The target was UPF0311 protein SAMN05216303_105319 from Pseudomonadota.

Target sequence: MIELNDDQQPHWLPDMPPQFEFAFHMRVVTGPISRLQQINGGGSDMLMMTIDGGDVRGPRVSGKLMPGGTEWPLVYPDGVSRIDARYSFVCDDGTVIGVRNSGFRRGPPEVMVRLLSRREVVDARDYYFRTWSMFDAPAGPHQWLGQTVFVGIGERHPDLLHLRYYAML

Starting minibinder sequence: MSEEKKEFIKELEKIFDKEIKKIVPLYNRLKSIDKAIRIIDNNPELSNNEDIKEIKEKLLEQYAEISKEQSKVFRILLIIAIILASS

In silico complex, binder last:
Amino acid sequence: MIELNDDQQPHWLPDMPPQFEFAFHMRVVTGPISRLQQINGGGSDMLMMTIDGGDVRGPRVSGKLMPGGTEWPLVYPDGVSRIDARYSFVCDDGTVIGVRNSGFRRGPPEVMVRLLSRREVVDARDYYFRTWSMFDAPAGPHQWLGQTVFVGIGERHPDLLHLRYYAML
Amino acid sequence: MSEEKKEFIKELEKIFDKEIKKIVPLYNRLKSIDKAIRIIDNNPELSNNEDIKEIKEKLLEQYAEISKEQSKVFRILLIIAIILASS
Repeated sequence: MIELNDDQQPHWLPDMPPQFEFAFHMRVVTGPISRLQQINGGGSDMLMMTIDGGDVRGPRVSGKLMPGGTEWPLVYPDGVSRIDARYSFVCDDGTVIGVRNSGFRRGPPEVMVRLLSRREVVDARDYYFRTWSMFDAPAGPHQWLGQTVFVGIGERHPDLLHLRYYAML
Repeated sequence: MSEEKKEFIKELEKIFDKEIKKIVPLYNRLKSIDKAIRIIDNNPELSNNEDIKEIKEKLLEQYAEISKEQSKVFRILLIIAIILASS
């Protein structure tokens, strides 16, 4: 057991919240929800949906989501969804960017099932939809995407979802 | 969509609305118990009282029972929601 003491303090680390800058907004079209199987002794359900298309718009990046991606949410018995998505988009200049998206959706159970039903717009202030993403970008004008920490705020609509991303400064 | 499928979806919507009414009070009871437990735990004159310790134990038992019922209802609602989303 390693023991540390209080005089082992950082030299610089800020005593302020991290700062974020708007990076881009995504609109993501997802396909029908498949329920795979109740896993982990029947406590959780694994869902799957395809990511069929959409767009990316921002001051430094714009493009279209490519088909062929998927999201695999794990839905806990209490209604928390753990997000796990893998997809890609093509920038206006033809460059393909890989996306790995993680996070959570949670809220009152009745709110969460209304979101999953895709029959109405639910006020995003009534639930928690937060993500972080990793991007794979080649050297060049998009390289910064693969070298930056991004967090996202999401809003689910019946036909698509919105993700607004912020770069951690 | 067939007429039979349209009628099925209408019935599922009725069930969905009815089952949602069941889960809301379960959720509210769980929130209330959680709040009571946090108050007890953060207040030594409460947490050290023997009668309050007994009530806390009963509240924890109720929390477990209500949580199981909420999960049961939630799973029904989850399955219905997925079906409705694809219709």

All structures and outcomes described here were predicted computationally, and none was measured.

## Design 1: S71→F/A85→V/S86→R

The triple substitution S71→F/A85→V/S86→R scored far below the starting binder, which remained the parent sequence. In binder helix 3, S71 had hydrogen-bonded to the backbone of target P77, A85 had rested against target S117 and R118, and S86 had grazed target P32. The variant could not be placed reliably on the target. Each new side chain was larger, so crowding was plausible, but no single substitution could be blamed.

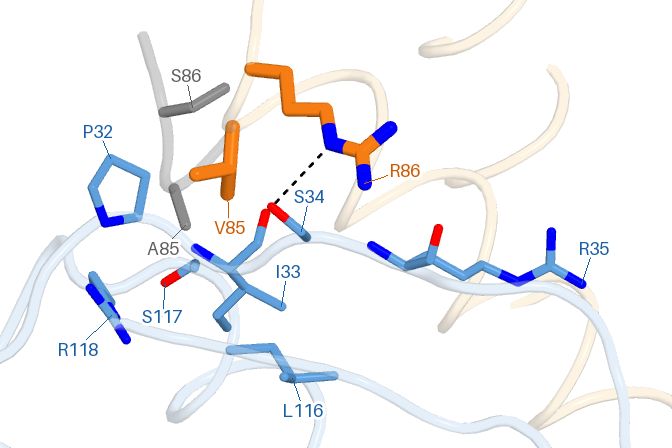
A85→V/S86→R near target P32, I33, S117 and R118, with old side chains in gray, new ones in orange and target residues in blue. In every panel, a dashed line is a polar contact in that particular model; the discussion ignores those that don't recur across predictions.

## Design 2: R75→H

R75→H was predicted to be tolerated, scoring level with the parent sequence, and was not adopted. Binder R75 had formed a salt bridge with target D45 while lying near the positive charge of target R35. Histidine hydrogen-bonded to D45 instead and still touched target Q38. Relief of the charge repulsion may have offset the lost salt bridge.

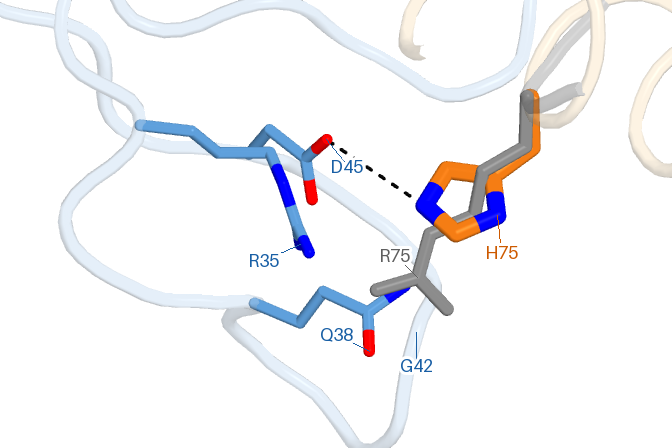
R75→H beside target R35, Q38 and D45.

## Design 3: V24→I/S71→A/R75→K

Computed binding went up with V24→I/S71→A/R75→K, and this design became the parent sequence. In binder helix 1, I24 lay against target E110, as valine had. Binder A71 gave up the hydrogen bond to target P77 and only brushed that residue, while binder K75 preserved the salt bridge to target D45, still near target R35. Binder F74 also lost contact with target P109. These changes did not explain the gain, which could only be assigned to the substitutions as a group.

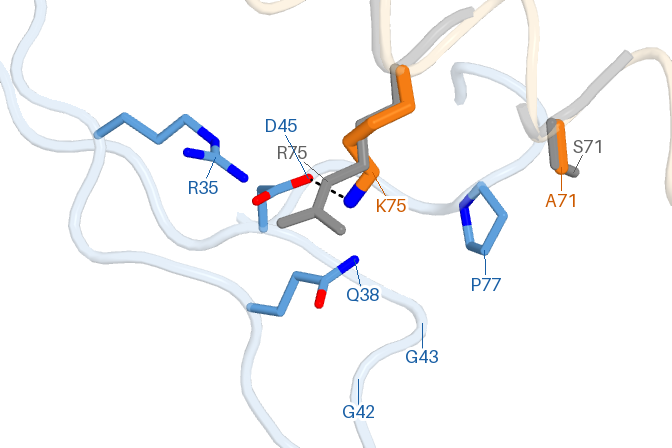
S71→A/R75→K with target R35, Q38, D45 and P77.

## Design 4: F74→L

The predicted effect of F74→L was negative, so phenylalanine was retained. From helix 3, its ring had contacted target V75, P77, G79 and V113, whereas leucine touched target D78 and P109. Binder L78 and I82 gained contacts, but the salt bridge between binder K75 and target D45 disappeared, as did the contact between binder I23 and target P109. The smaller, branched side chain probably could not cover the same patch as a flat ring, shifting the surrounding interface.

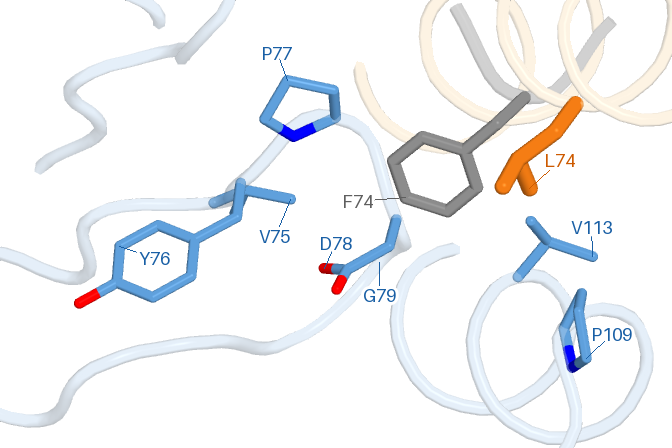
F74→L among target V75, P77, D78, G79, P109 and V113.

## Design 5: L78→N

L78→N was predicted to be highly damaging and was rejected. In the parent sequence, this helix 3 leucine lay against target D45; with asparagine, no dependable complex emerged. Although an amide can hydrogen-bond to aspartate, the position was also near target V75, V113 and L116. A short polar side chain may have been costly to bury in such nonpolar surroundings.

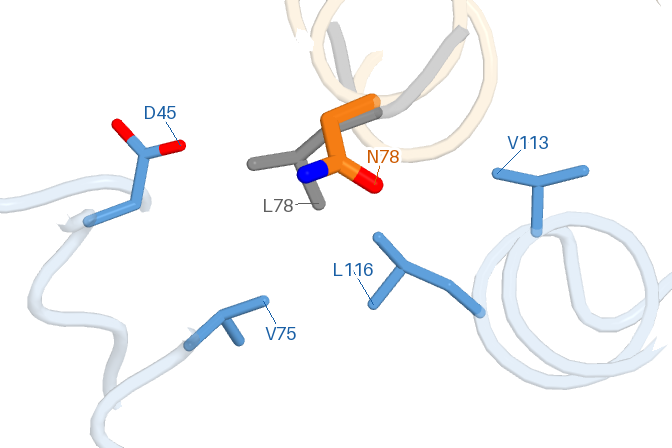
L78→N near target D45, V75, V113 and L116.

## Design 6: L77→Q

The L77→Q design scored below the parent sequence and was set aside. Both side chains reached target V113 from helix 3, and binder K75 and I82 even gained packing against target D45 and L47, respectively. Lost contacts therefore did not account for the result. A likely reason was that polar glutamine made a poorer partner for valine than leucine did.

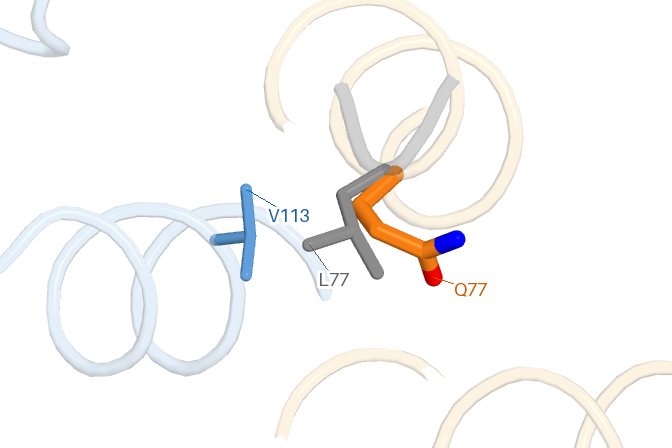
L77→Q next to target V113.

## Design 7: I23→A/A81→V/S87→N

With I23→A/A81→V/S87→N, computed binding went down sharply, and the parent sequence was kept. Binder I23 had contacted target P109 and E110, binder A81 had nestled against target V113, L116 and S117, and the binder's terminal S87 had hydrogen-bonded to target R119. The variant's position on the target was uncertain. Lost packing at position 23, crowding at 81 or an altered hydrogen bond at 87 could each have contributed.

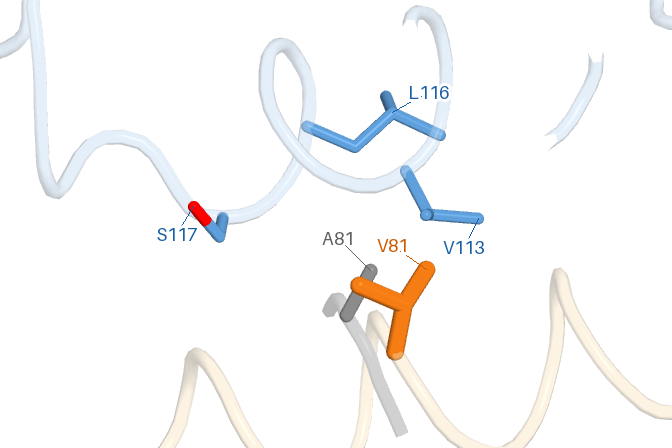
A81→V facing target V113, L116 and S117.

## Design 8: I20→Q

I20→Q was expected to hurt binding severely and was not carried forward. The isoleucine had projected from helix 1 onto target E110 and V113, and its replacement left no trustworthy bound arrangement. As at binder position 77, the outcome suggested that the target helix around V113 favored hydrocarbon side chains over an amide, which gives up hydrogen bonds to water when buried.

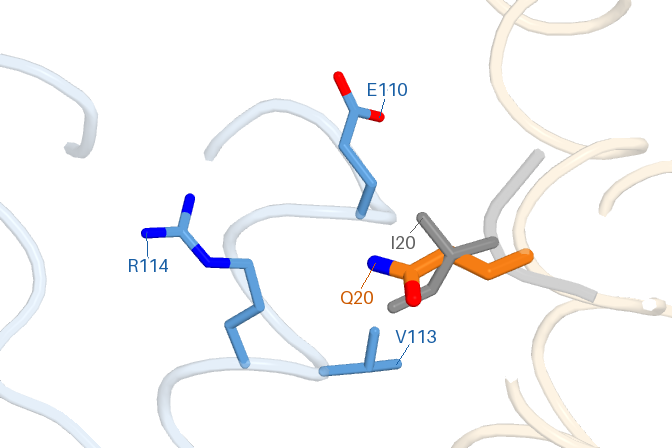
I20→Q alongside target E110, V113 and R114.

## Design 9: S86→N

S86→N was predicted to be advantageous and entered the parent sequence. Near the end of helix 3, serine had made no consistent contact with the target. Asparagine leaned against target P32 and hydrogen-bonded to the backbone of target I33, while binder I82 picked up target L47. The longer polar side chain apparently spanned a gap that serine could not, tying the helix end to this target loop.

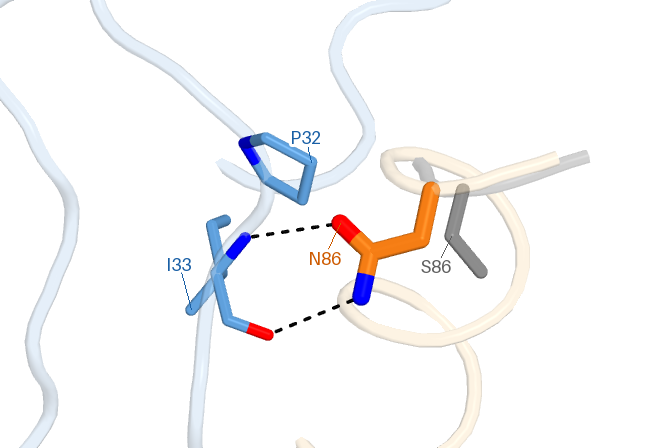
S86→N beside target P32 and I33.

## Design 10: I79→D

Computed binding was essentially unchanged by I79→D, and the parent sequence kept isoleucine. At this helix 3 position, packing against target R35 gave way to a salt bridge with the same residue. Elsewhere, hydrogen bonds to target G43 and R119 appeared, but binder E13 and I82 lost packing against target R119 and L47, respectively. Arginine offers both a hydrocarbon stem and a charged tip, which may explain why either chemistry served.

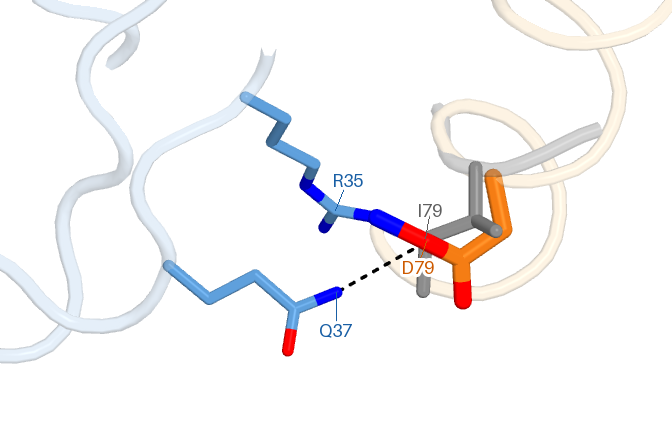
I79→D near target R35 and Q37.

## Design 11: Y27→W

Y27→W had a neutral predicted effect and was not retained. In helix 1, tryptophan lay against target P108 and P109 just as tyrosine had. Aromatic faces commonly pair well with proline rings, and the larger ring system seemed to add nothing to that pairing.

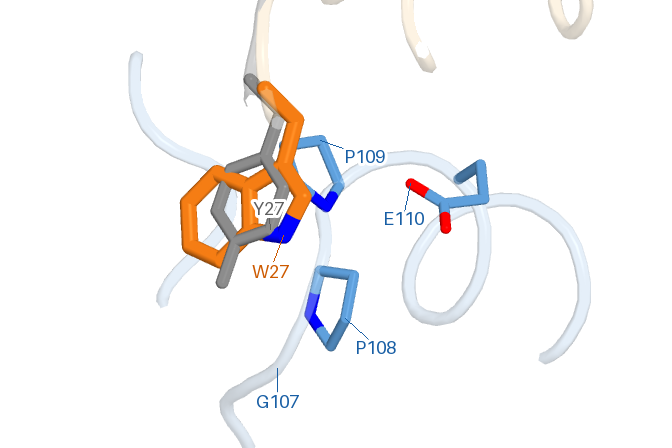
Y27→W with target G107, P108, P109 and E110.

## Design 12: L84→I

The L84→I design scored about the same as the parent sequence, which stayed in place. Both isomers contacted target R119 from helix 3, suggesting that side-chain branching mattered little there. Binder A81 lost its contact with target V113, and binder A85 lost a backbone hydrogen bond to target S117, without an evident net cost.

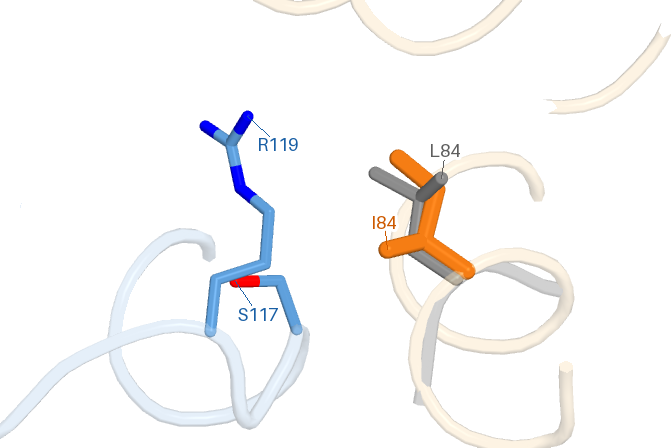
L84→I next to target S117 and R119.

## Design 13: A85→M

The predicted effect of A85→M was strongly negative, and alanine was kept. Binder A85 had sat against target S117 and R118, its backbone hydrogen-bonded to that of S117. Methionine additionally reached target P32 and I33, but that bond disappeared. Although binder K75 gained a hydrogen bond to target G43, binder E13, I20 and A81 lost packing against target R119, V113 and L116, respectively. The longer side chain probably wedged the binder away from the target helix.

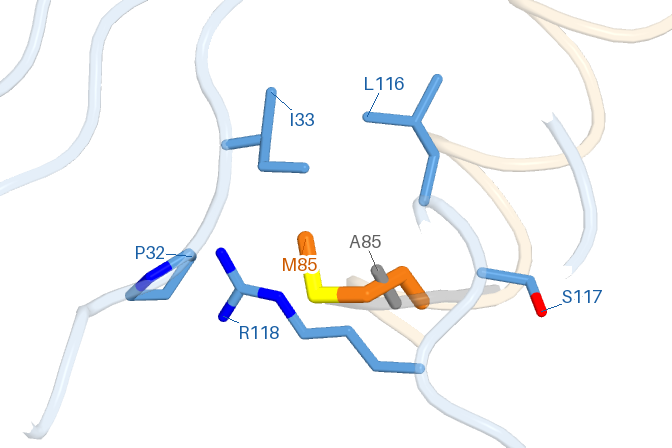
A85→M among target P32, I33, L116, S117 and R118.

## Design 14: I23→W/I24→V/L78→Y

Together, I23→W/I24→V/L78→Y scored far below the parent sequence and were discarded. Binder W23 still touched target P109 and E110, but binder V24 no longer held contact with E110. Where leucine had contacted target D45, binder Y78 also hydrogen-bonded to it and reached target R35, V75 and L116. Meanwhile, binder F74 lost target V75, and binder I82 exchanged target L47 for L116. The bulky rings may have disturbed neighboring packing, although the individual effects could not be separated.

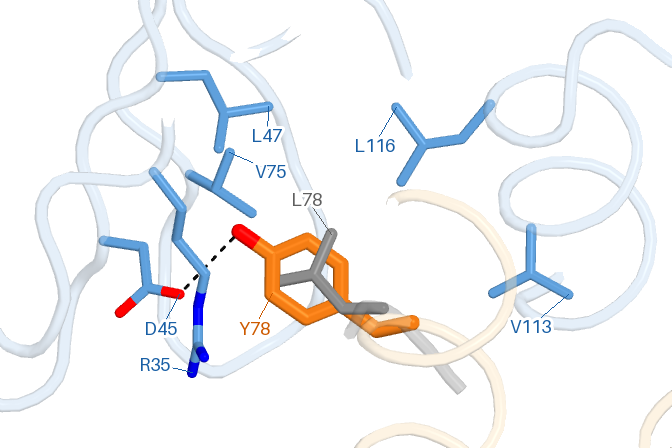
L78→Y with target R35, D45, L47, V75 and L116.

## Design 15: E19→Y

E19→Y was expected to help binding and was incorporated into the parent sequence. Neither glutamate nor tyrosine at this helix 1 position touched the target consistently, and binder I82 lost its contact with target L47. The contacts thus offered no explanation, although an indirect effect on the binder's conformation or charge was possible.

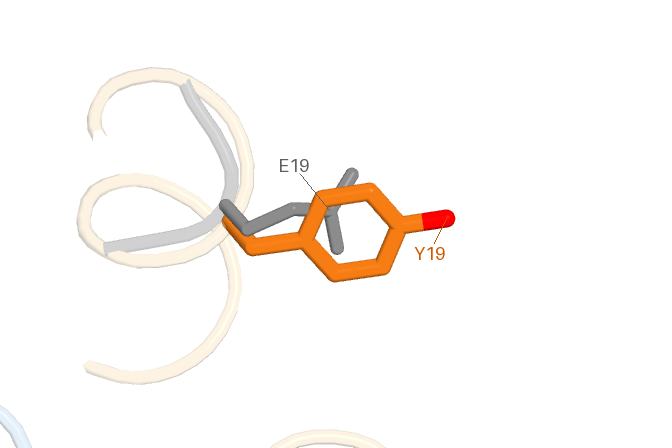
E19→Y, with no target residue near enough to be shown.

## Design 16: L77→I/I82→Q/N86→S

Computed binding went down steeply with L77→I/I82→Q/N86→S, leaving the parent sequence unchanged. Binder L77 had contacted target V113, binder I82 had covered target I33 and R35, and binder N86 had hydrogen-bonded to the backbone of target I33. No reliable complex was obtained for the variant. Earlier designs had formed a modelled interface with S86, so that reversion alone seemed an insufficient cause; polarity at position 82 or altered branching at 77 may have contributed.

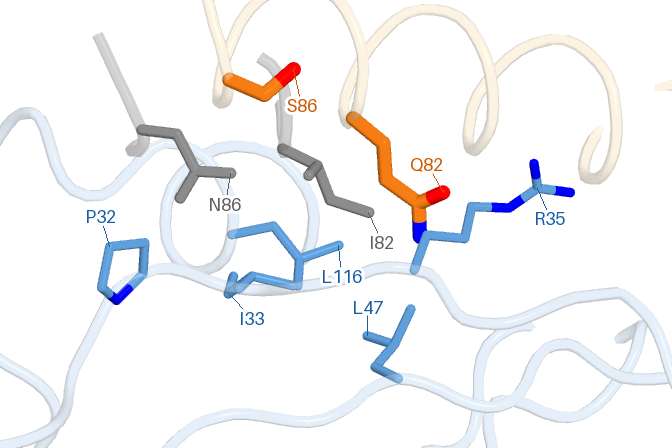
I82→Q/N86→S near target P32, I33, R35 and L47.

## Final sequence and target preferences

Design 15 was the best overall and scored far above the starting binder. It carried E19→Y/V24→I/S71→A/R75→K/S86→N, and its interface, formed by helices 1 and 3, was predicted with confidence.

Final sequence: MSEEKKEFIKELEKIFDKYIKKIIPLYNRLKSIDKAIRIIDNNPELSNNEDIKEIKEKLLEQYAEISKEQAKVFKILLIIAIILANS

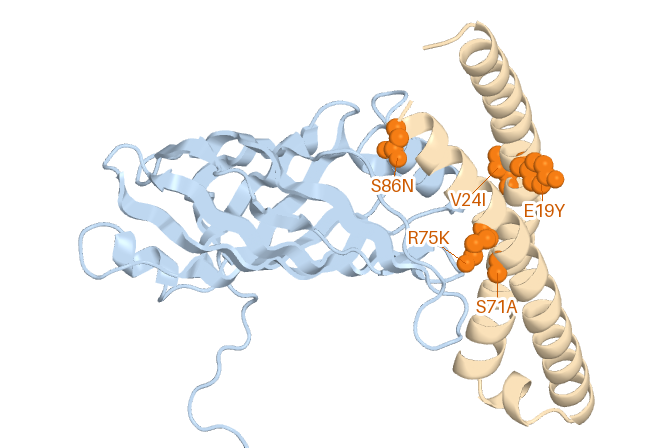
The final complex, with the target in pale blue, the binder in pale orange and side chains that differ from the start as orange spheres.

The predictions favored a largely nonpolar binder face over the target helix from P109 to S117. Binder F16, I20, F74, L77 and A81 converged on target V113, flanked by binder I23, I24 and L78, while binder I82 covered target I33 and R35. On the binder, phenylalanine was preferred to leucine at 74, and aliphatic side chains to the amides tried at 20, 77 and 78. Alanine suited the close approach to target S117 at position 85, and possibly at 81, which was never varied alone.

Around this core, the predictions favored asparagine at binder position 86, within reach of the backbone of target I33, and, for unclear reasons, tyrosine at 19. Binder E13 and K75 formed salt bridges with target R119 and D45, respectively, though histidine had matched arginine at 75. Binder position 27 accepted either aromatic residue tried, 79 accepted isoleucine or aspartate, and 84 accepted leucine or isoleucine. The changes predicted to be worth avoiding were polar substitutions in the nonpolar core, loss of the ring at 74 and added bulk at 85, even when that bulk created new contacts.